# Shaping an antibody against a DUF2158 protein

A phenylalanine sits in a loop between an aspartate pair and a proline pair on our target, a DUF2158 domain-containing protein from Nitrospinaceae. Every structure and every verdict on binding here comes from computation, not measurement.

Target sequence: MLCMKVKVGDCLYEPLSRNNGEVTQIINHPNGKLVTVRWRVDDFPPHDTEHFYSKLIKSIKKGELEYSPGPDNQPH

Starting antibody Fv: VH: QVQLQESGGGLVQPRGSLKLSCAASGFTFSDYIMNWVRQAPGKGLEWVARIRIKSYNYATYYADSVRDRFTISRDDSQSMLYLQMNNLKTEDTGIYYCVRGMSEDDETYWGQGTTLTVSS VL: DIQLTQSPSSLAVSAGEKVTMNCKSSQNVLGFHDDKDYLAWYRQKPGQSPKLLIYWASSRASGVPDRFTGSGSGTDFTLTISSVQAEDLAVYYCKQQKLNSTFGGGTKLEIK

This is the structural model for those sequences.
């Protein structure tokens, strides 16, 4: 089982929409971590969405979102 | 002051080629996704193509009506947007607008347009 | 491509009247990861380049008077002008950008 850790500054891509997102915040919540993603949509101002961490990971494992480490989170 | 000035339109035979240019000034061109939109005489608007910025690898997208015939490109060092049009058809006739999309602001800008006529 | 059908194709009203025009998409324009509708409204006055009025279906662009209201969701969208002014003579276009971009055919508004 791949162990995946999403961190602030990491990048998301949604292939179906071609939207690019950045993880801007992760906070602890009684029902699990809550992840804020800031999306860049062509020709529209950016906007934020909130996701439970477990749901976000599930979307990445399904291939609905593509994840890459941000510049400050790259492995050496 | 934001300005977009299209040029390079003209009269072309069917199956001919033409390249449109758009000179941008008054803003940091490299920060903005750019589009071409056209309007046939007396008709509605039609989106033609989009090019993203460097951080998105200059990805390009096209309307089905122009795919494989038109190529959008940009030169950030000169603040220029281009549209190479090949295998032109009479239905490509119209005014071509250079369009700057929104970024952190909610403003868009359109040029005055350049006219392409495809006629035998 | 997602197709947009605008209705009516044209209409004429007196200044001060309320105008409603519609845009229907062939597929919903709701985002997959958000509850945003990827729809905009543009106004093109005679002899001028188009101007953005509304984005995200209901957000008014800078400098647009509050008599312009966008509403609707999914596949059915409405632009309302609450009290039409003489300067509102134009063709109005809806545009989607969920999947590339597509414009509607336009609604021509005339003032009697």
């Amino acid at each position: 089982m791949l162990c995946m850790k999403v961190k602030v500054g990491d990048c998301l891509y949604e292939p179906l929409s071609r939207n690019n997102g950045e993880v801007t915040q992760i906070i602890n919540h009684p029902n699990g971590k809550l992840v804020t993603v800031r999306w860049r949509v062509d020709d529209f101002p950016p906007h934020d969405t909130e996701h439970f961490y477990s749901k976000l990971i599930k979307s990445i494992k399904k291939g609905e979102l593509e994840y890459s480490p941000g510049p400050d989170n790259q492995p050496h | 002051q934001v300005q977009l000035q299209e040029s390079g339109g003209g009269l072309v035979q069917p199956r001919g080629s033409l390249k449109l240019s758009c000179a941008a000034s008054g803003f940091t061109f490299s920060d903005y996704i750019m589009n071409w939109v056209r309007q046939a005489p007396g008709k509605g608007l039609e989106w033609v193509a989009r090019i993203r910025i460097k951080s998105y690898n200059y990805a390009t997208y096209y309307a089905d009506s122009v795919r494989d015939r038109f190529t959008i490109s940009r030169d950030d060092s000169q603040s220029m947007l281009y549209l190479q049009m090949n295998n032109l058809k009479t239905e490509d006739t119209g005014i071509y607008y250079c369009v700057r999309g929104m970024s952190e602001d909610d403003e868009t800008y359109w040029g005055q347009g350049t006219t392409l006529t495809v006629s035998s | 491509d997602i197709q947009l059908t605008q209705s009516p194709s044209s209409l004429a009203v007196s200044a001060g009247e309320k105008v409603t025009m519609n845009c229907k998409s062939s597929q919903n324009v709701l985002g997959f990861h958000d509850d945003k509708d990827y729809l905009a409204w543009y106004r093109q006055k005679p002899g001028q380049s188009p101007k953005l009025l509304i984005y995200w279906a209901s957000s008014r662009a800078s400098g647009v008077p509050d008599r312009f209201t966008g509403s609707g969701s999914g596949t059915d969208f409405t632009l309302t002008i609450s009290s039409v002014q003489a300067e509102d003579l134009a063709v109005y276009y809806c545009k989607q950008q969920k999947l590339n971009s597509t414009f509607g055919g336009g609604t021509k508004l005339e003032i009697k």

Numbering runs sequentially along each chain. Antibody residues are marked heavy-chain or light-chain, and unmarked contact partners belong to the target. Each variant is compared with the parent sequence, the best design so far.

## 1. Both CDR3 loops

What do heavy-chain G101→F and D106→K do together with light-chain K98→L and N100→L? The variant is predicted to bind better and becomes the parent sequence.

Heavy-chain F101 rests against D43, which glycine hardly reached, and heavy-chain M102 trades packing on D43 and F44 for a backbone hydrogen bond with F44. Light-chain L100 gives up asparagine's hydrogen bond to R18. Heavy-chain position 106 still only grazes P45, as light-chain position 98 does S17. Fuller packing may help, but no mutation can take sole credit.

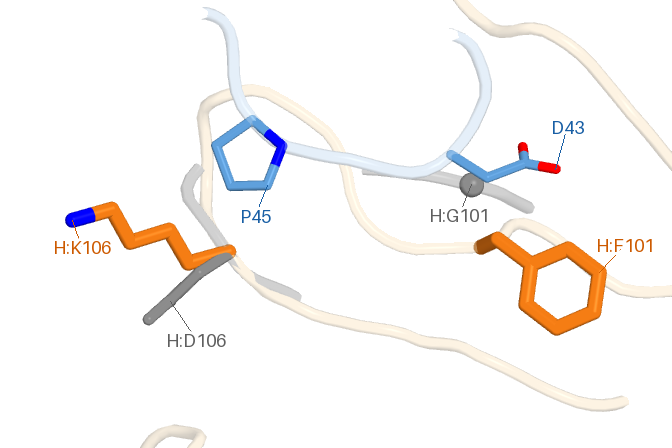
Heavy-chain G101→F and D106→K near D43 and P45, with old side chains gray, new ones orange and target residues blue. In every panel, a dashed line is a polar contact in that particular model; a bond that most other predictions lack is treated as absent in the text.

## 2. Light-chain position 32

Can light-chain F32→N work in CDR-L1? Predicted binding is far worse. Phenylalanine lies across E14, L16 and S17, whereas asparagine only brushes E14 and L16. A small polar amide probably cannot replace the ring's broad surface.

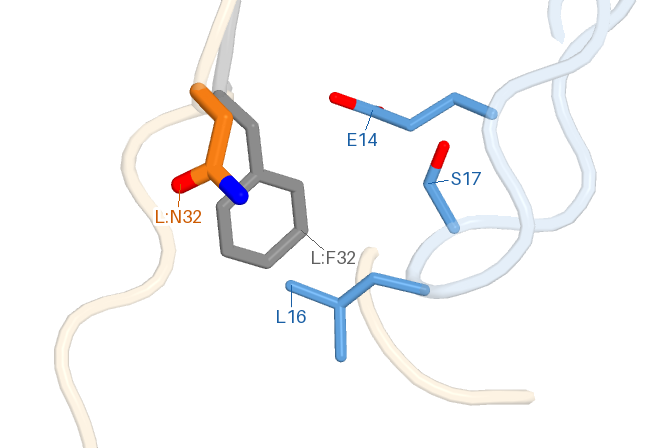
Light-chain F32→N beside E14, L16 and S17.

## 3. Mutations across three loops

How does heavy-chain S103→N fare with light-chain Y38→W, L39→I and S101→G? This variant is predicted to bind far worse, and its placement on the target is uncertain.

In the parent sequence, light-chain Y38 of CDR-L1 hydrogen-bonds to N19 and leans on V41 and F44, while the other three make only glancing contacts. Tryptophan is bulkier and lacks the hydroxyl, making it a plausible but unproven cause.

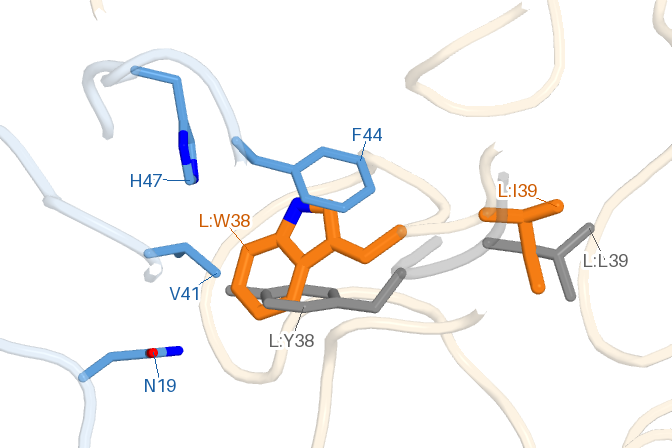
Light-chain Y38→W and L39→I with N19, V41, F44 and H47.

## 4. Leucine in CDR-L1

What about light-chain F32→L? It is predicted to bind worse, though the drop is smaller than with asparagine. Leucine settles against E64 instead of E14, L16 and S17, and light-chain Q97 loses a hydrogen bond to the D43 backbone. Being hydrophobic seems insufficient without the ring's shape.

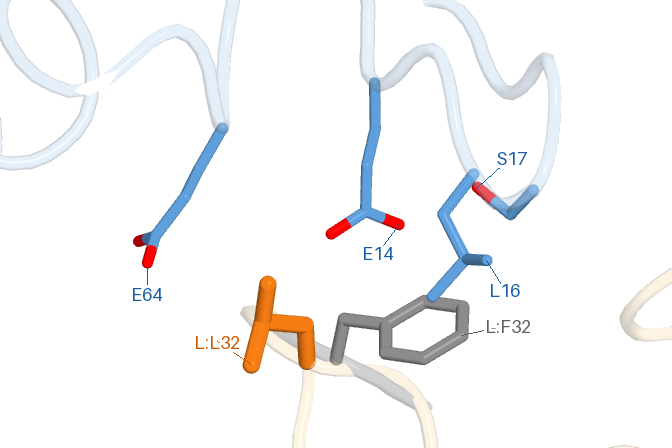
Light-chain F32→L with E14, L16, S17 and E64.

## 5. Mutations in four loops

What follows from heavy-chain R52→T and M102→L plus light-chain F32→Q and L98→S? The model predicts far worse binding and finds no reliable arrangement for the complex.

Heavy-chain R52, in CDR-H2, forms a salt bridge with D42 and a hydrogen bond to the R18 backbone. Threonine has neither its charge nor its reach. The light-chain ring at 32 also goes, as does the heavy-chain methionine against P45, so the cause cannot be isolated.

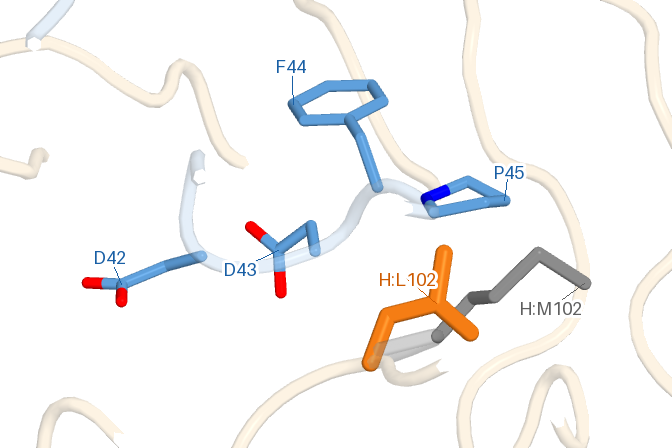
Heavy-chain M102→L beside D42, D43, F44 and P45.

## 6. Light-chain position 98

What happens if light-chain L98→K restores the original CDR-L3 residue? The reversal is predicted to bind worse, suggesting that leucine contributed to the first variant's gain.

Leucine only skims S17, and lysine keeps no lasting target contact. Elsewhere, light-chain Y38 stops packing on F44 and light-chain Q97 loses its bond to the D43 backbone, so the effect may be indirect.

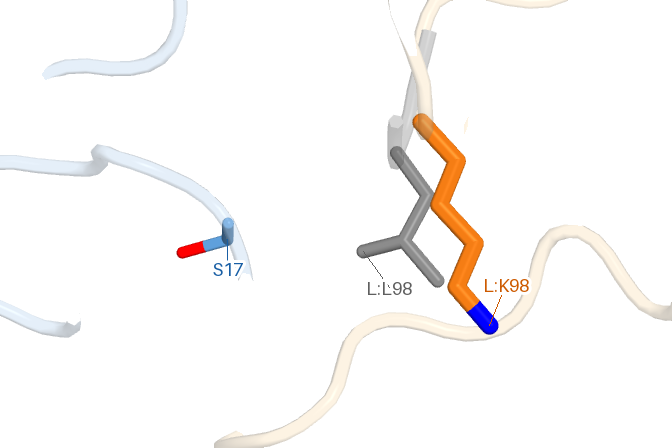
Light-chain L98→K near S17.

## 7. An isomer in CDR-L3

Does light-chain L98→I make a difference? Yes, the prediction is far worse binding. Both isomers just brush S17, so direct contact does not explain it. Light-chain Q97 gains packing on D42 but loses its bond to the D43 backbone. Isoleucine branches closer to the main chain and may alter the loop's shape.

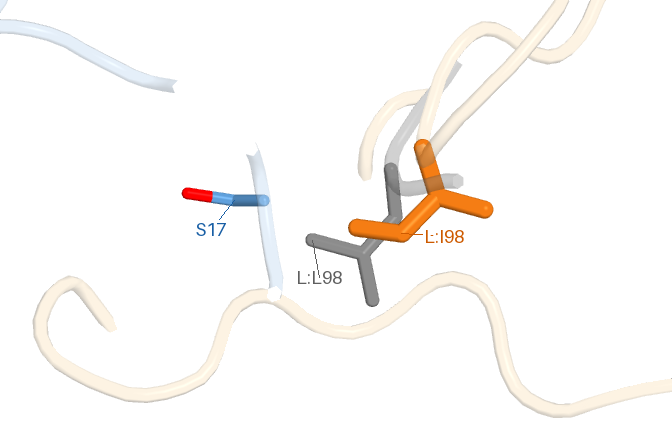
Light-chain L98→I near S17.

## 8. All three heavy-chain loops and CDR-L3

How do heavy-chain I33→T, R52→W and E104→S combine with light-chain L99→V? Together they are predicted to bind far worse, with no trustworthy bound structure.

In the parent sequence, heavy-chain I33 lies against D42, heavy-chain R52 pairs with its charge, and heavy-chain E104 pairs with R40. Light-chain L99 is peripheral. Neutral replacements cannot keep those salt bridges, a likely cost, though the mutations are not separated.

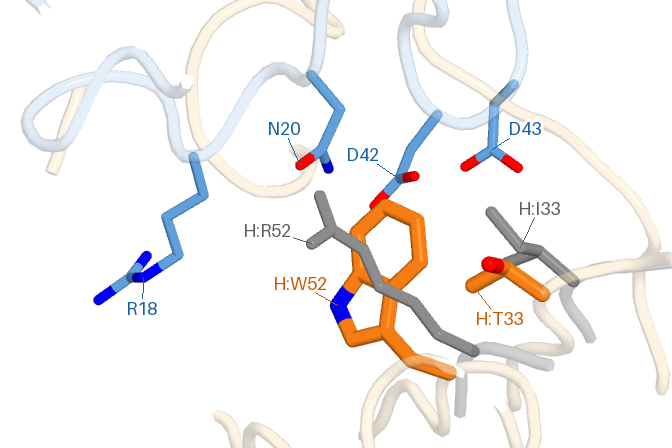
Heavy-chain R52→W and I33→T, laid onto the parent's pose, with R18, N20, D42 and D43.

## 9. Light-chain position 97

What does light-chain Q97→A do in CDR-L3? It is predicted to bind better and is carried forward.

Glutamine hydrogen-bonds to the backbone of D42 and D43. Alanine cannot, yet it still packs against D43 and F44. Meanwhile, D43 gains a hydrogen bond from light-chain S101 and loses one from heavy-chain N35. The smaller side chain may let the target loop seat more comfortably, so a modelled hydrogen bond is not always worth keeping.

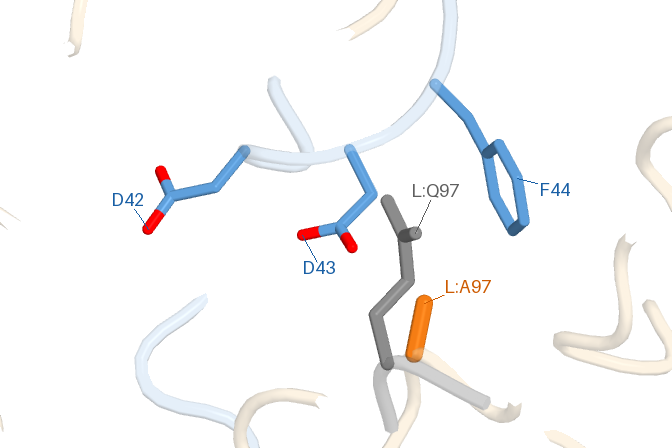
Light-chain Q97→A beside D42, D43 and F44.

## 10. CDR-L1 and CDR-L3 together

Where do light-chain F32→I, Y38→H, L39→N and L99→T lead? They give far worse predicted binding.

On the light chain, I32 retains only a faint touch on E14 and L16, and H38 keeps F44 but loses tyrosine's contacts with N19 and V41. Light-chain N39 remains marginal, while light-chain T99 gains packing on L16. Weaker coverage by CDR-L1 may outweigh that gain.

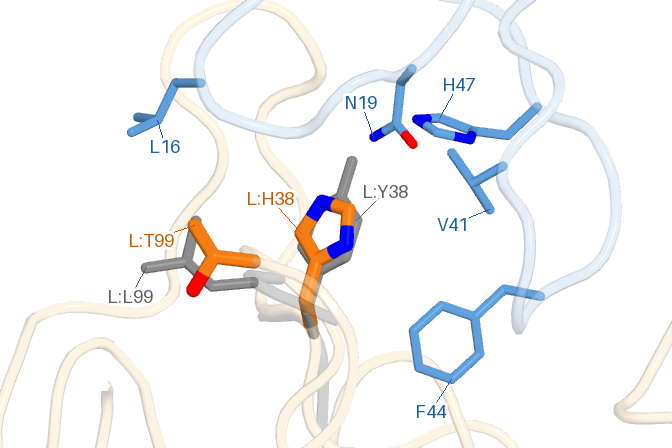
Light-chain Y38→H and L99→T with L16, N19, V41, F44 and H47.

## 11. Serine in CDR-L3

How does light-chain L98→S fare alone? It is predicted to bind far worse.

The slight touch on S17 persists, but light-chain Y38 switches its hydrogen bond from N19 to H47, and light-chain H33 leaves E64 and L65. As lysine and isoleucine also fall short, leucine's particular shape may support the surrounding loops.

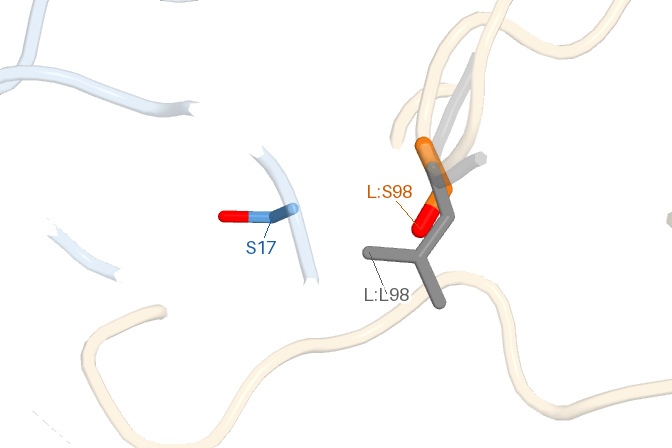
Light-chain L98→S near S17.

## 12. Heavy-chain position 103

Does heavy-chain S103→G matter in CDR-H3? Predicted binding is about the same, and the parent sequence stays. Serine and glycine both only graze P45, so the hydroxyl appears to add little.

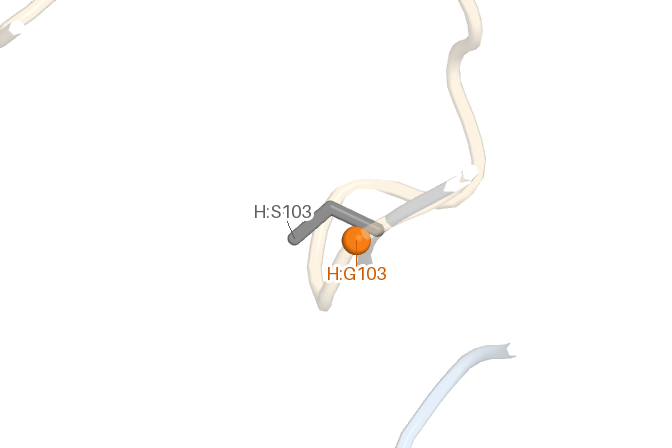
Heavy-chain S103→G, with no target residue near enough to draw.

## 13. Heavy-chain position 108

What comes of heavy-chain T108→E, toward the end of CDR-H3? The variant is predicted to bind better and becomes the parent sequence. Neither residue holds a steady target contact, so the contacts leave this gain unexplained. An effect on loop shape or charge is possible.

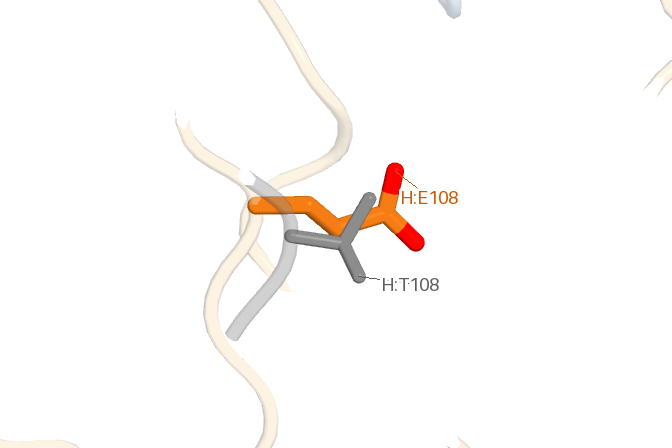
Heavy-chain T108→E, with no target residue near enough to draw.

## 14. CDR-H3 with two light-chain loops

What results from heavy-chain M102→K and E104→Y with light-chain K36→N and A97→M? Binding is predicted to be far worse, and the model cannot place the antibody with confidence.

In the parent sequence, heavy-chain M102 and E104 cover P45 and P46, and light-chain K36 rests on H47. Tyrosine cannot keep the salt bridge to R40, and methionine adds bulk beside D43 and F44, where alanine is favored over glutamine. Any of these mutations could contribute.

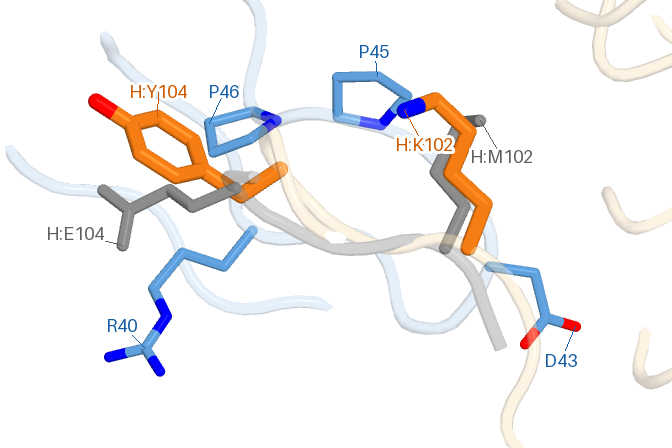
Heavy-chain M102→K and E104→Y with R40, D43, P45 and P46.

## 15. Light-chain position 34

What does light-chain D34→E, one methylene longer, do in CDR-L1? It is predicted to bind worse. Aspartate packs against H47 and hydrogen-bonds to it, while glutamate finds no stable partner. Neighboring light-chain H33 also loses E64 and L65. With charge unchanged, length is the likely issue.

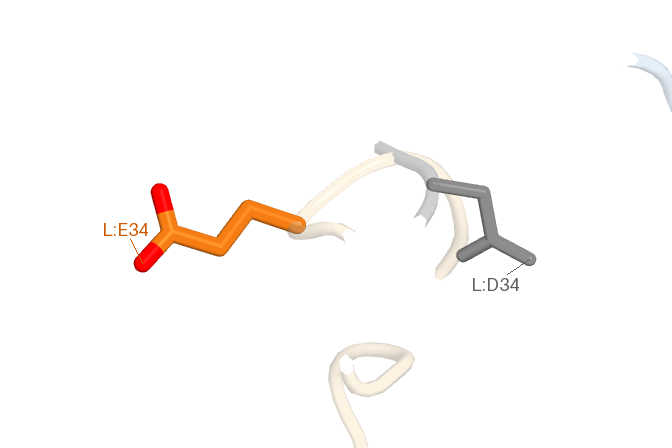
Light-chain D34→E, with the old binder laid onto the new pose and no target residue near enough to draw.

## 16. Arginine in CDR-L1

Can light-chain F32→R take the ring's place? This variant is predicted to bind worse. Arginine might be expected to pair with E14, but it only skims E14 and L16, and light-chain H33 stops packing on E14. A flexible charged chain apparently covers this patch less well.

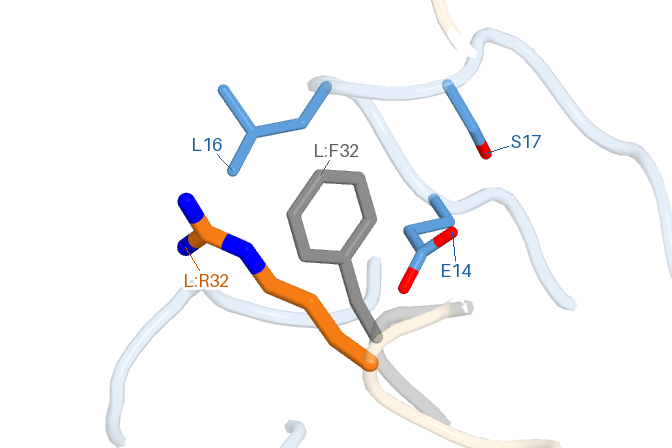
Light-chain F32→R beside E14, L16 and S17.

## What this target wants from a binder

The best design is variant 13, which carries heavy-chain G101→F, D106→K and T108→E with light-chain Q97→A, K98→L and N100→L. It is predicted to bind far better than the start, with a confidently modelled interface.

Final sequence: VH: QVQLQESGGGLVQPRGSLKLSCAASGFTFSDYIMNWVRQAPGKGLEWVARIRIKSYNYATYYADSVRDRFTISRDDSQSMLYLQMNNLKTEDTGIYYCVRFMSEDKEEYWGQGTTLTVSS VL: DIQLTQSPSSLAVSAGEKVTMNCKSSQNVLGFHDDKDYLAWYRQKPGQSPKLLIYWASSRASGVPDRFTGSGSGTDFTLTISSVQAEDLAVYYCKQALLLSTFGGGTKLEIK

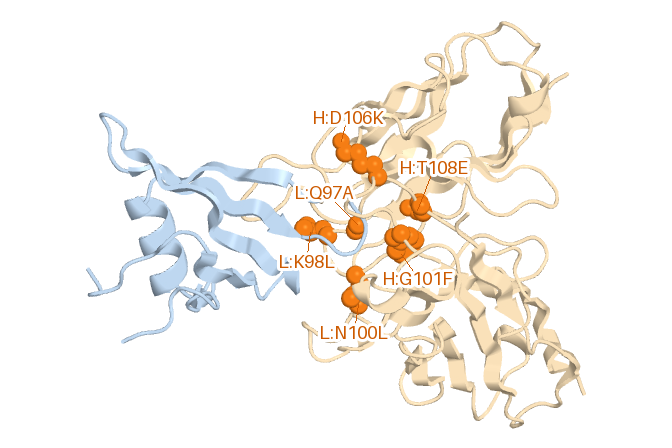
The final complex, with the target pale blue, the binder pale orange and side chains that differ from the start as orange spheres.

The predictions favor enclosing the target's D42 to P46 loop. Positive side chains meet its aspartates: heavy-chain R50 and R52 at D42, and heavy-chain R50 and light-chain K95 at D43. Light-chain Y38, Y55 and W56 surround F44 with aromatic rings, heavy-chain F101 and M102 cover D43 and P45, and acidic heavy-chain E104 pairs with R40. These roles rest on modelled contacts, since none is tested by a single mutation.

Single mutations give firmer guidance. On the light chain, the predictions favor phenylalanine at 32 over the E14, L16 and S17 patch, a short aspartate at 34 for H47, a small alanine at 97 and leucine at 98. On the heavy chain, they favor glutamate at 108 and accept serine or glycine at 103.

They argue against replacing the light-chain ring at 32 with a non-aromatic side chain, and against changing several established contacts at once. Seemingly conservative swaps also deserve care, even where a residue hardly meets the target.